User: The target is the Filamentation induced by cAMP protein Fic-like C-terminal domain-containing protein from Eubacteriales: MLSQIDKSLDDISIQVSESDAYISEAIKKLLEVMEYDIPYTSKILMEKLGLKSKEGFRRNYLRPAIDMNLICMTIPDKPNSRNQRYVKV

The starting nanobody, numbered sequentially like the target, is: QVQLVESGGGLVQAGGSLRLSCAVSGRTRGLTVVGWFRQAPGKEREFVAGIYRPTGTTYVADSAKGRFTISRDNAKNSVYLQMDSLKPEDTALYYCAAGRPSSRPISDVWGDMDYWGQGTQVTVSS

Predicted structure:
């Protein structure tokens, strides 16, 4: 792909904007392994993505996708619950 | 585009009942909270009841506890407020609202909803 100019302009916009509207490749991959309305554990999602770092998964995949309302927690008031599942919405 | 359309308001005698409906349409992905609010003349708008759609968990304000019940119909993409034992103090314009909570606690979301209907009037006579 030779659309380097498009990416550069997007990067400049992001540096000035408050918006987090841009969807990373990580989030796109997360959404691709999830079916709508099906609850998943972190363990299963990490296995589907081939990830080994829990902190990297939470930082680069889970938190951004939740902040953009692309996935949600089944127990939103207890974010660290061991019974937590995630649903593509 | 998200549209919220309330219905079911009207005039009712004290002690009576009404059922409000909120039809949610348009781009509804990520709208995981839906709530009912009301505003009486000269007063601030207040939360009445809400639902977290992914699990069906409900929340009801103290002023409505035991009298109002919120529910949903997944097939019709609708949320309902059953209002029983109505009092003149329940007279208000009732609004349906929907939100995208992101990472906020559910309690905070009720104070900052993203989309609002135009409202339906409930008038309770003595």
């Amino acid at each position: 792909m030779l659309s380097q100019i498009d990416k550069s302009l997007d990067d400049i916009s992001i540096q000035v904007s408050e918006s987090d509207a841009y969807i990373s490749e990580a989030i796109k991959k997360l959404l691709e392994v999830m079916e709508y309305d099906i609850p998943y554990t972190s363990k299963i999602l990490m296995e589907k993505l081939g990830l080994k770092s829990k902190e990297g998964f939470r930082r680069n995949y889970l938190r951004p996708a939740i902040d953009m309302n692309l996935i949600c927690m089944t127990i939103p008031d207890k974010p660290n619950s061991r019974n937590q599942r995630y649903v593509k919405v | 585009q998200v549209q919220l359309v309330e219905s079911g308001g009207g005039l009712v005698q004290a002690g009576g009942s009404l059922r409000l409906s909120c039809a949610v349409s348009g781009r509804t992905r990520g709208l995981t909270v839906v709530g009912w609010f009301r505003q009486a003349p000269g007063k601030e708008r207040e939360f009445v009841a809400g639902i977290y759609r992914p699990t069906g968990t409900t929340y009801v304000a103290d002023s409505a506890k035991g009298r109002f019940t919120i529910s949903r119909d997944n097939a019709k993409n609708s949320v309902y407020l059953q209002m029983d034992s109505l009092k003149p103090e329940d007279t208000a314009l009732y609004y349906c609202a929907a939100g995208r909570p992101s990472s906020r606690p559910i309690s905070d979301v009720w104070g900052d909803m993203d989309y609002w209907g135009q409202g339906t009037q409930v008038t309770v006579s003595s």

Model: All structures and outcomes here are computed predictions, with nothing measured by experiment.

User: Binder R29 rests against target Y36 and V89, Y59 grazes target D77, S103 hydrogen-bonds to target D67, and I106 contacts target P76 and D77. Does the R29G+Y59A+S103L+I106T variant represent an improvement in binding?

Model: No, a large predicted regression, with no reliable placement on the target. The mutations' separate effects are unknown, and the starting design stays the baseline.

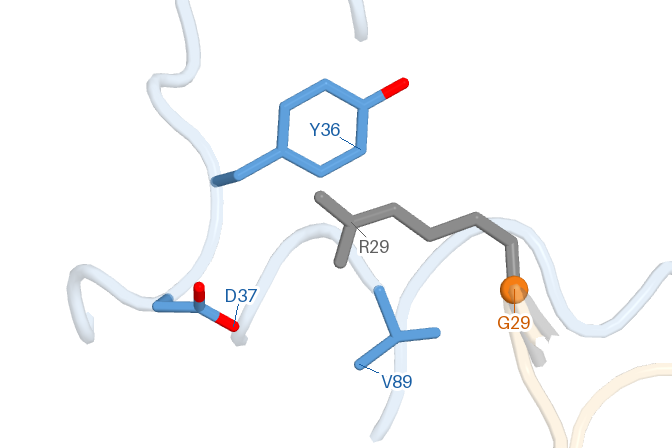
R29G is overlaid on the earlier pose, with the old side chain gray, the new residue orange, and target Y36, D37 and V89 blue. Each close-up shows one of several predicted models, with close polar atoms joined by dashes; only those that persist from model to model count as bonds in the text.

User: In CDR3, binder S102 lies against target D67 and hydrogen-bonds to its backbone and to target N69. How does S102A look for binding?

Model: Promising: predicted binding improves greatly, and this becomes the baseline. Alanine loses the hydroxyl's hydrogen bonds but keeps the packing against target D67 and a backbone hydrogen bond to target N69. Small size may matter more here than polarity.

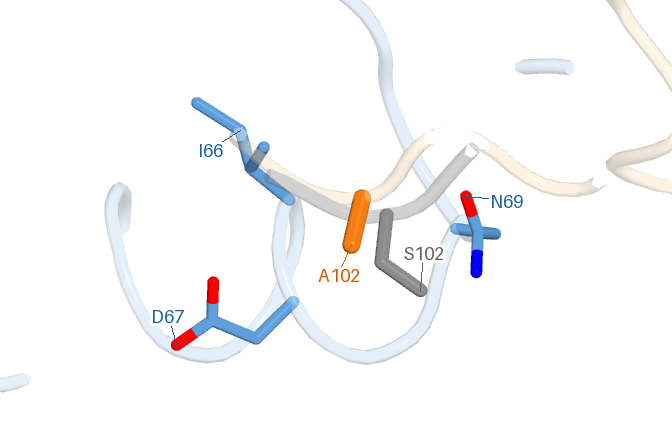
S102A is shown beside target I66, D67 and N69.

User: Binder S103 hydrogen-bonds to target D67. Is the interaction likely to be reinforced by S103A?

Model: No, it is predicted to be undermined, so the baseline stands. Alanine only brushes target I66, and binder R100 loses its contact with target N69. The missing hydrogen bond may be the cost, at least in this version of the loop.

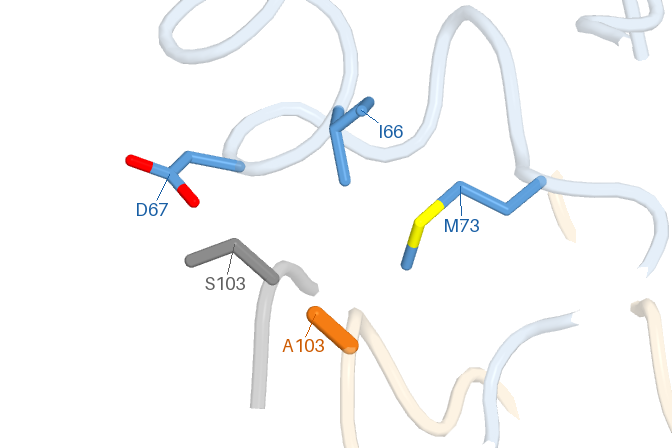
S103A appears with target I66, D67 and M73.

User: Binder P105, also in CDR3, lightly touches target P76 and D77. Is P105F expected to enhance or reduce affinity?

Model: It is expected to reduce it sharply and is not kept. Phenylalanine settles against target D77 and binder Y52 gains contact with target T74, while binder R100 leaves target N69. These contacts do not readily explain so large a drop.

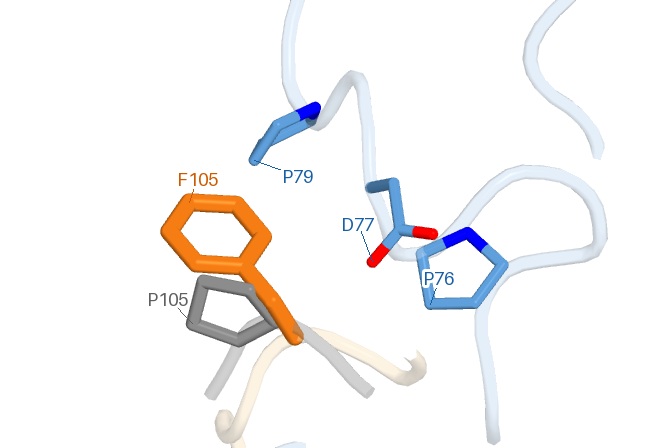
P105F is shown with target P76, D77 and P79.

User: In CDR2, binder P54 sits against target C72. Does P54K improve binding?

Model: No, the prediction is a large regression with no dependable bound arrangement, so proline stays. Its compact, rigid ring probably suits this spot better than a long, flexible side chain.

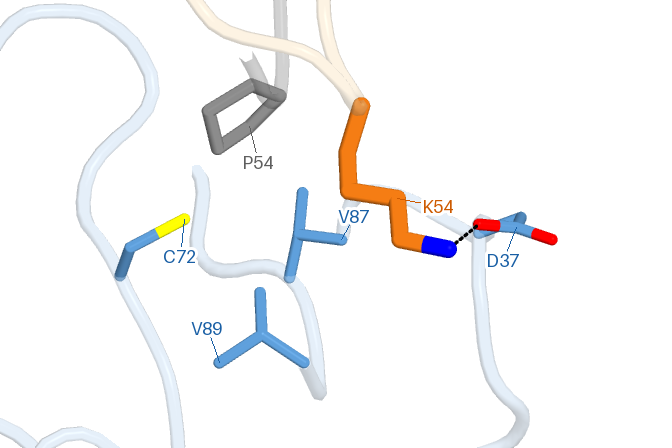
P54K is drawn near target D37, C72, V87 and V89.

User: In CDR1, binder T32 leans on target V89. How does T32S look for binding?

Model: Promising: modelled binding improves, and T32S joins S102A in the baseline. Serine lacks threonine's methyl group and only skims target V89, so the contacts leave the gain unexplained.

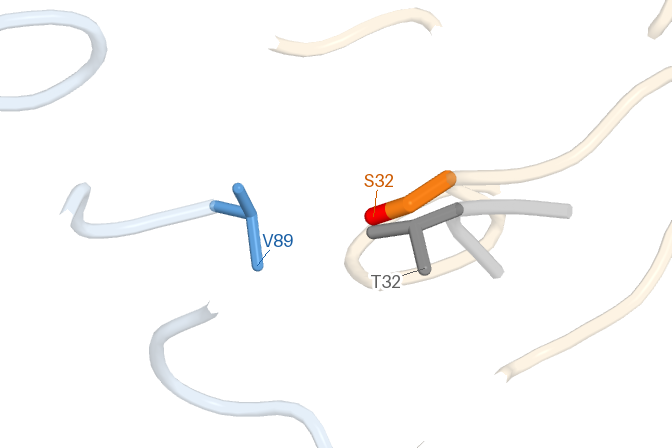
T32S appears beside target V89.

User: Binder R29 contacts target Y36 and V89, while binder Y52 meets target C72 and P76 and hydrogen-bonds to the target M73 backbone. Binder R100 touches target N69, and binder A102 engages target D67 and N69. Is R29L+Y52W+R100S+A102V likely to reinforce the interaction?

Model: No, it is predicted to undermine it severely, and the baseline holds. No convincing complex emerges. Extra bulk at binder positions 52 and 102 or the loss of the arginines could contribute, but no cause is isolated.

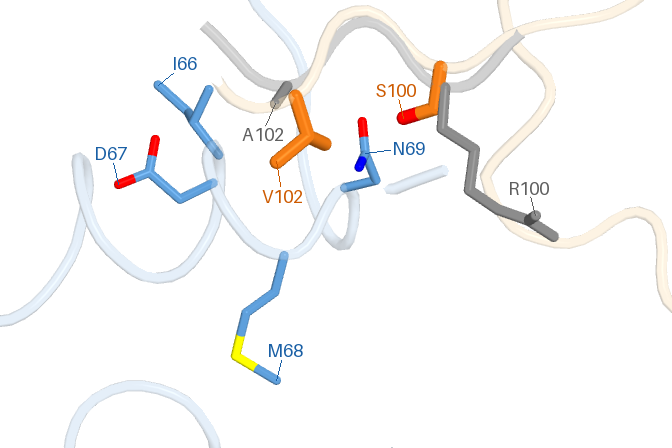
A102V+R100S is overlaid on the earlier pose near target I66, D67, M68 and N69.

User: Binder R53 has no consistent target contact. Binder A102 engages target D67 and N69, S103 hydrogen-bonds to target D67, and P105 grazes target D77. Is R53K+A102G+S103A+P105F expected to be affinity-enhancing or affinity-reducing?

Model: Expected to be enhancing, and all four mutations enter the baseline. Binder K53 still has no steady partner, G102 keeps the backbone hydrogen bond to target N69, and A103 brushes target I66, D67 and M73. Binder F105 lies against target D77 and P79.

S103A and P105F each scored poorly alone on an earlier baseline, so context matters. Glycine might let the loop bring the aromatic ring onto target P79, a generally favorable pairing, but no single mutation can take the credit.

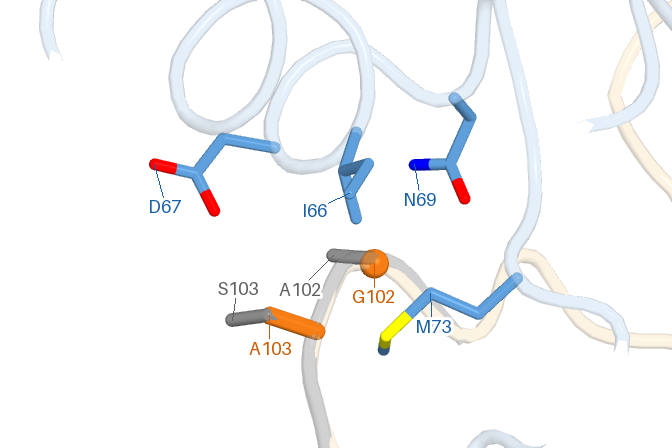
A102G+S103A is shown with target I66, D67, N69 and M73.

User: Binder S32 makes glancing contact with target C72 and V89. Does S32V represent an improvement?

Model: No; predicted binding is neither better nor worse, so serine stays. Valine fits more closely against both residues, while binder R29 trades its contact with target Y36 for a hydrogen bond to the target V89 backbone. The gains and the loss may cancel.

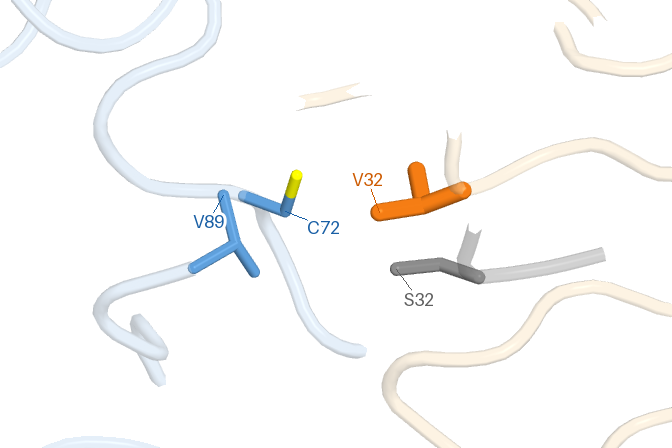
S32V is drawn with target C72 and V89.

User: Binder R29 rests on target Y36 and V89, Y52 engages target M73 and P76, T55 sits on target T74, and A103 brushes target I66, D67 and M73. How does R29N+Y52I+T55G+A103R look for binding?

Model: Poor; predicted binding deteriorates greatly, and the baseline is unchanged. In a shifted pose, binder R103 forms a salt bridge with target D67 but presses against target I66 and the like-charged target R63. Binder I52 keeps target P76 but loses the hydrogen bond to target M73, and binder N29 and G55 only graze target V89 and T74, respectively. Binder F105 also leaves target P79, and binder I106 leaves target P76. The salt bridge apparently cannot offset these losses and the possible repulsion.

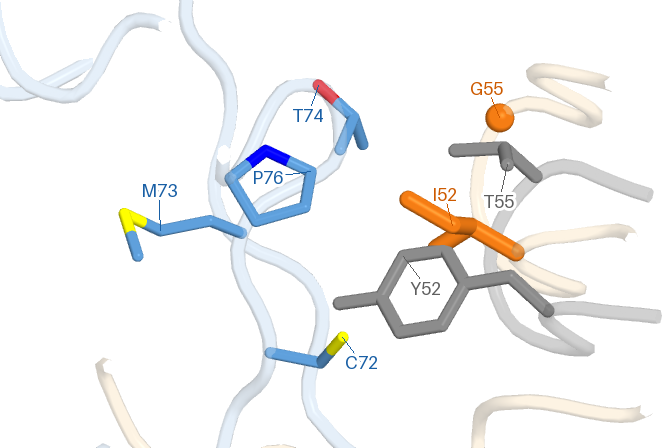
Y52I+T55G appears with target C72, M73, T74 and P76.

User: Binder Y52 engages target M73 and P76, P54 meets target C72, R104 skims target P76, and I106 holds target P76 and D77. Is the interaction likely to be reinforced by Y52R+P54S+R104P+I106G?

Model: No, it is predicted to be badly undermined, with no trustworthy pose, and the variant is dropped. Together, the mutations remove nonpolar surface and may reshape both CDR2 and CDR3.

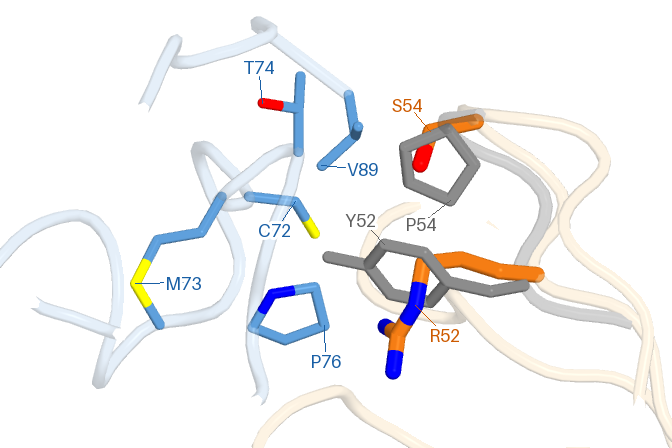
Y52R+P54S is overlaid on the earlier pose beside target C72, M73, T74, P76 and V89.

User: Binder P54 rests against target C72. Is P54M expected to enhance or reduce affinity?

Model: Expected to reduce it greatly, with no reliable placement, so proline remains. Nonpolar methionine fares as poorly as lysine, suggesting that proline's shape or backbone constraint matters beyond its lack of charge.

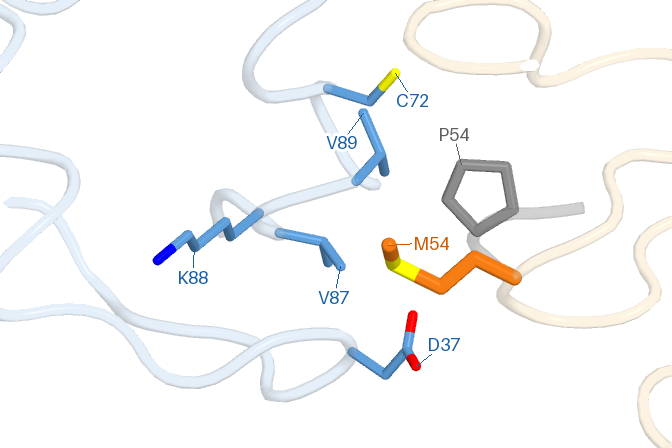
P54M is overlaid on the earlier pose near target D37, C72, V87, K88 and V89.

User: The backbone of binder G102 hydrogen-bonds to target N69. Does G102M represent an improvement in binding?

Model: No, a large computed regression, so glycine stays. The pose shifts and methionine finds no lasting contact. Binder P54 picks up target V87, while binder F105 loses target P79. A long side chain probably cannot fit with the loop close to target N69.

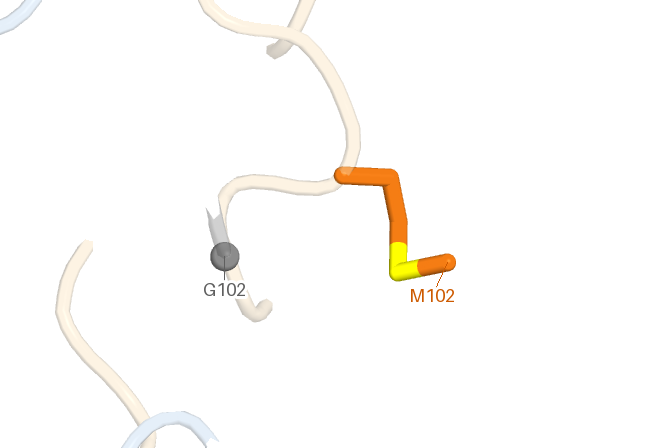
G102M is shown with the old binder laid onto the new pose and no target residue near enough to draw.

User: Binder G30 grazes target N69 and V89, A103 brushes target I66, D67 and M73, R104 skims target P76, and F105 lies on target D77 and P79. How does G30F+A103V+R104D+F105L look?

Model: Poor; modelled binding deteriorates sharply, no pose is well supported, and the baseline stands. Added bulk, a charge reversal and removal of the binder F105 ring are all possible causes.

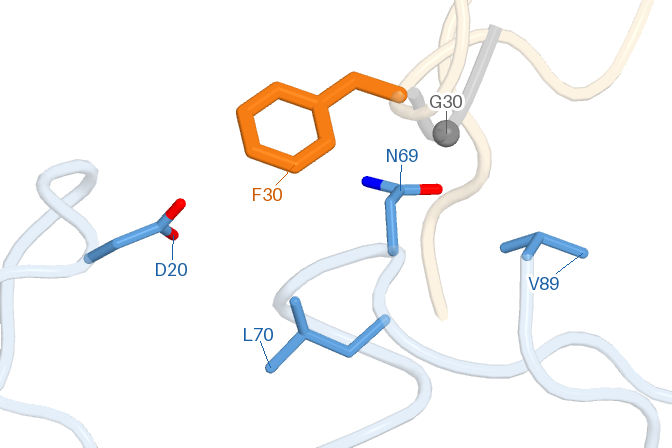
G30F is overlaid on the earlier pose with target D20, N69, L70 and V89.

User: Binder S32 lightly touches target C72 and V89, G102 bonds to target N69, F105 meets target D77 and P79, and I106 holds target P76 and D77. Is S32G+G102K+F105V+I106V likely to reinforce the interaction?

Model: No, it is predicted to undermine it greatly and is not kept. The binder shifts, and of the mutated residues only V106 keeps a steady contact, with target P76. Binder R29 moves from target Y36 to L70, binder G30 forms a backbone hydrogen bond with target V89, and binder P54 reaches target V87. The resemblance to G102M suggests that bulk at binder position 102 contributes, though this variant does not isolate it.

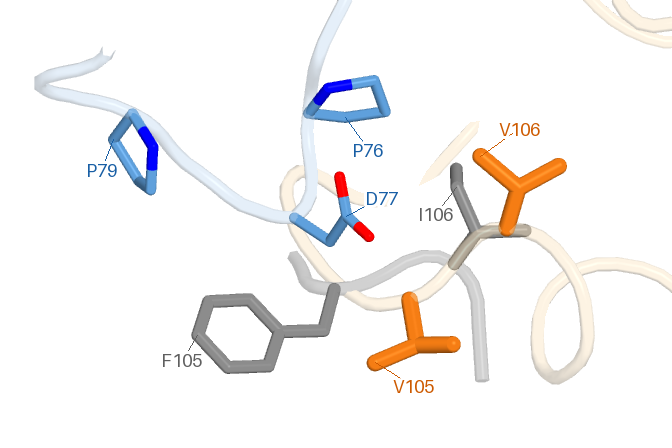
I106V+F105V is drawn with target P76, D77 and P79.

User: Binder I106 sits against target P76, and its backbone hydrogen-bonds to target D77. Is I106H expected to be affinity-enhancing or affinity-reducing?

Model: Expected to be strongly reducing, so isoleucine stays. Histidine makes no stable contact, and binder F105 slides from target D77 and P79 onto P76. A branched aliphatic side chain probably suits that proline better than a polar ring, and may help position its neighbor.

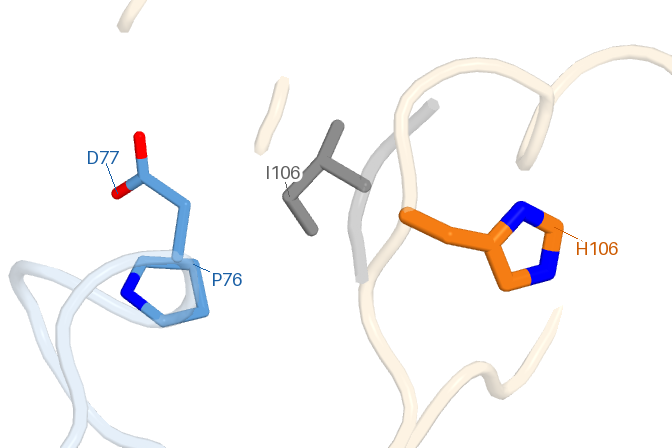
I106H appears beside target P76 and D77.

User: Which design is best overall?

Model: The best carries T32S+R53K+S102G+S103A+P105F. It is predicted to bind far better than the start, with a confidently modelled interface: QVQLVESGGGLVQAGGSLRLSCAVSGRTRGLSVVGWFRQAPGKEREFVAGIYKPTGTTYVADSAKGRFTISRDNAKNSVYLQMDSLKPEDTALYYCAAGRPGARFISDVWGDMDYWGQGTQVTVSS

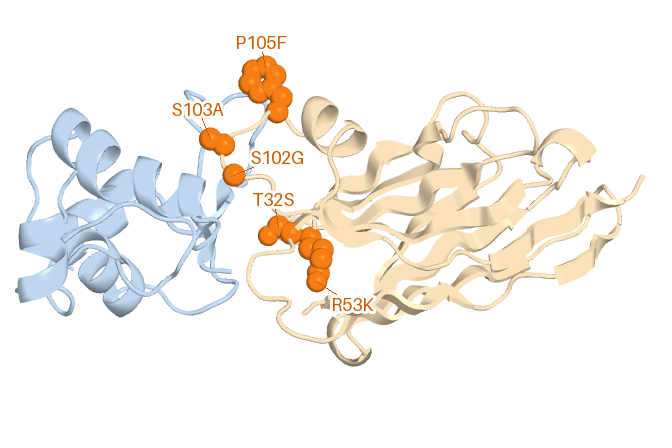
The whole final complex has the target pale blue, the binder pale orange, and side chains that differ from the start as orange spheres.

User: What does this target want from a binder?

Model: In CDR3, the predictions favor glycine or alanine at binder position 102, with its backbone bonded to target N69, and aliphatic I106 against target P76, with its backbone bonded to target D77. Aromatic F105 on target D77 and P79 and small A103 are favored only in the combination that includes binder K53 and G102.

In CDR2, they favor compact P54 against target C72, and in CDR1, serine or valine at position 32. The best design also keeps binder Y52 at target M73 and P76, binder T55 at target T74, binder R29 at target Y36 and V89, and binder R100 at target N69, although none of these is mutated alone.

The predictions argue against long side chains at binder positions 54 and 102, histidine at 106, and judging a mutation only by the contacts it adds.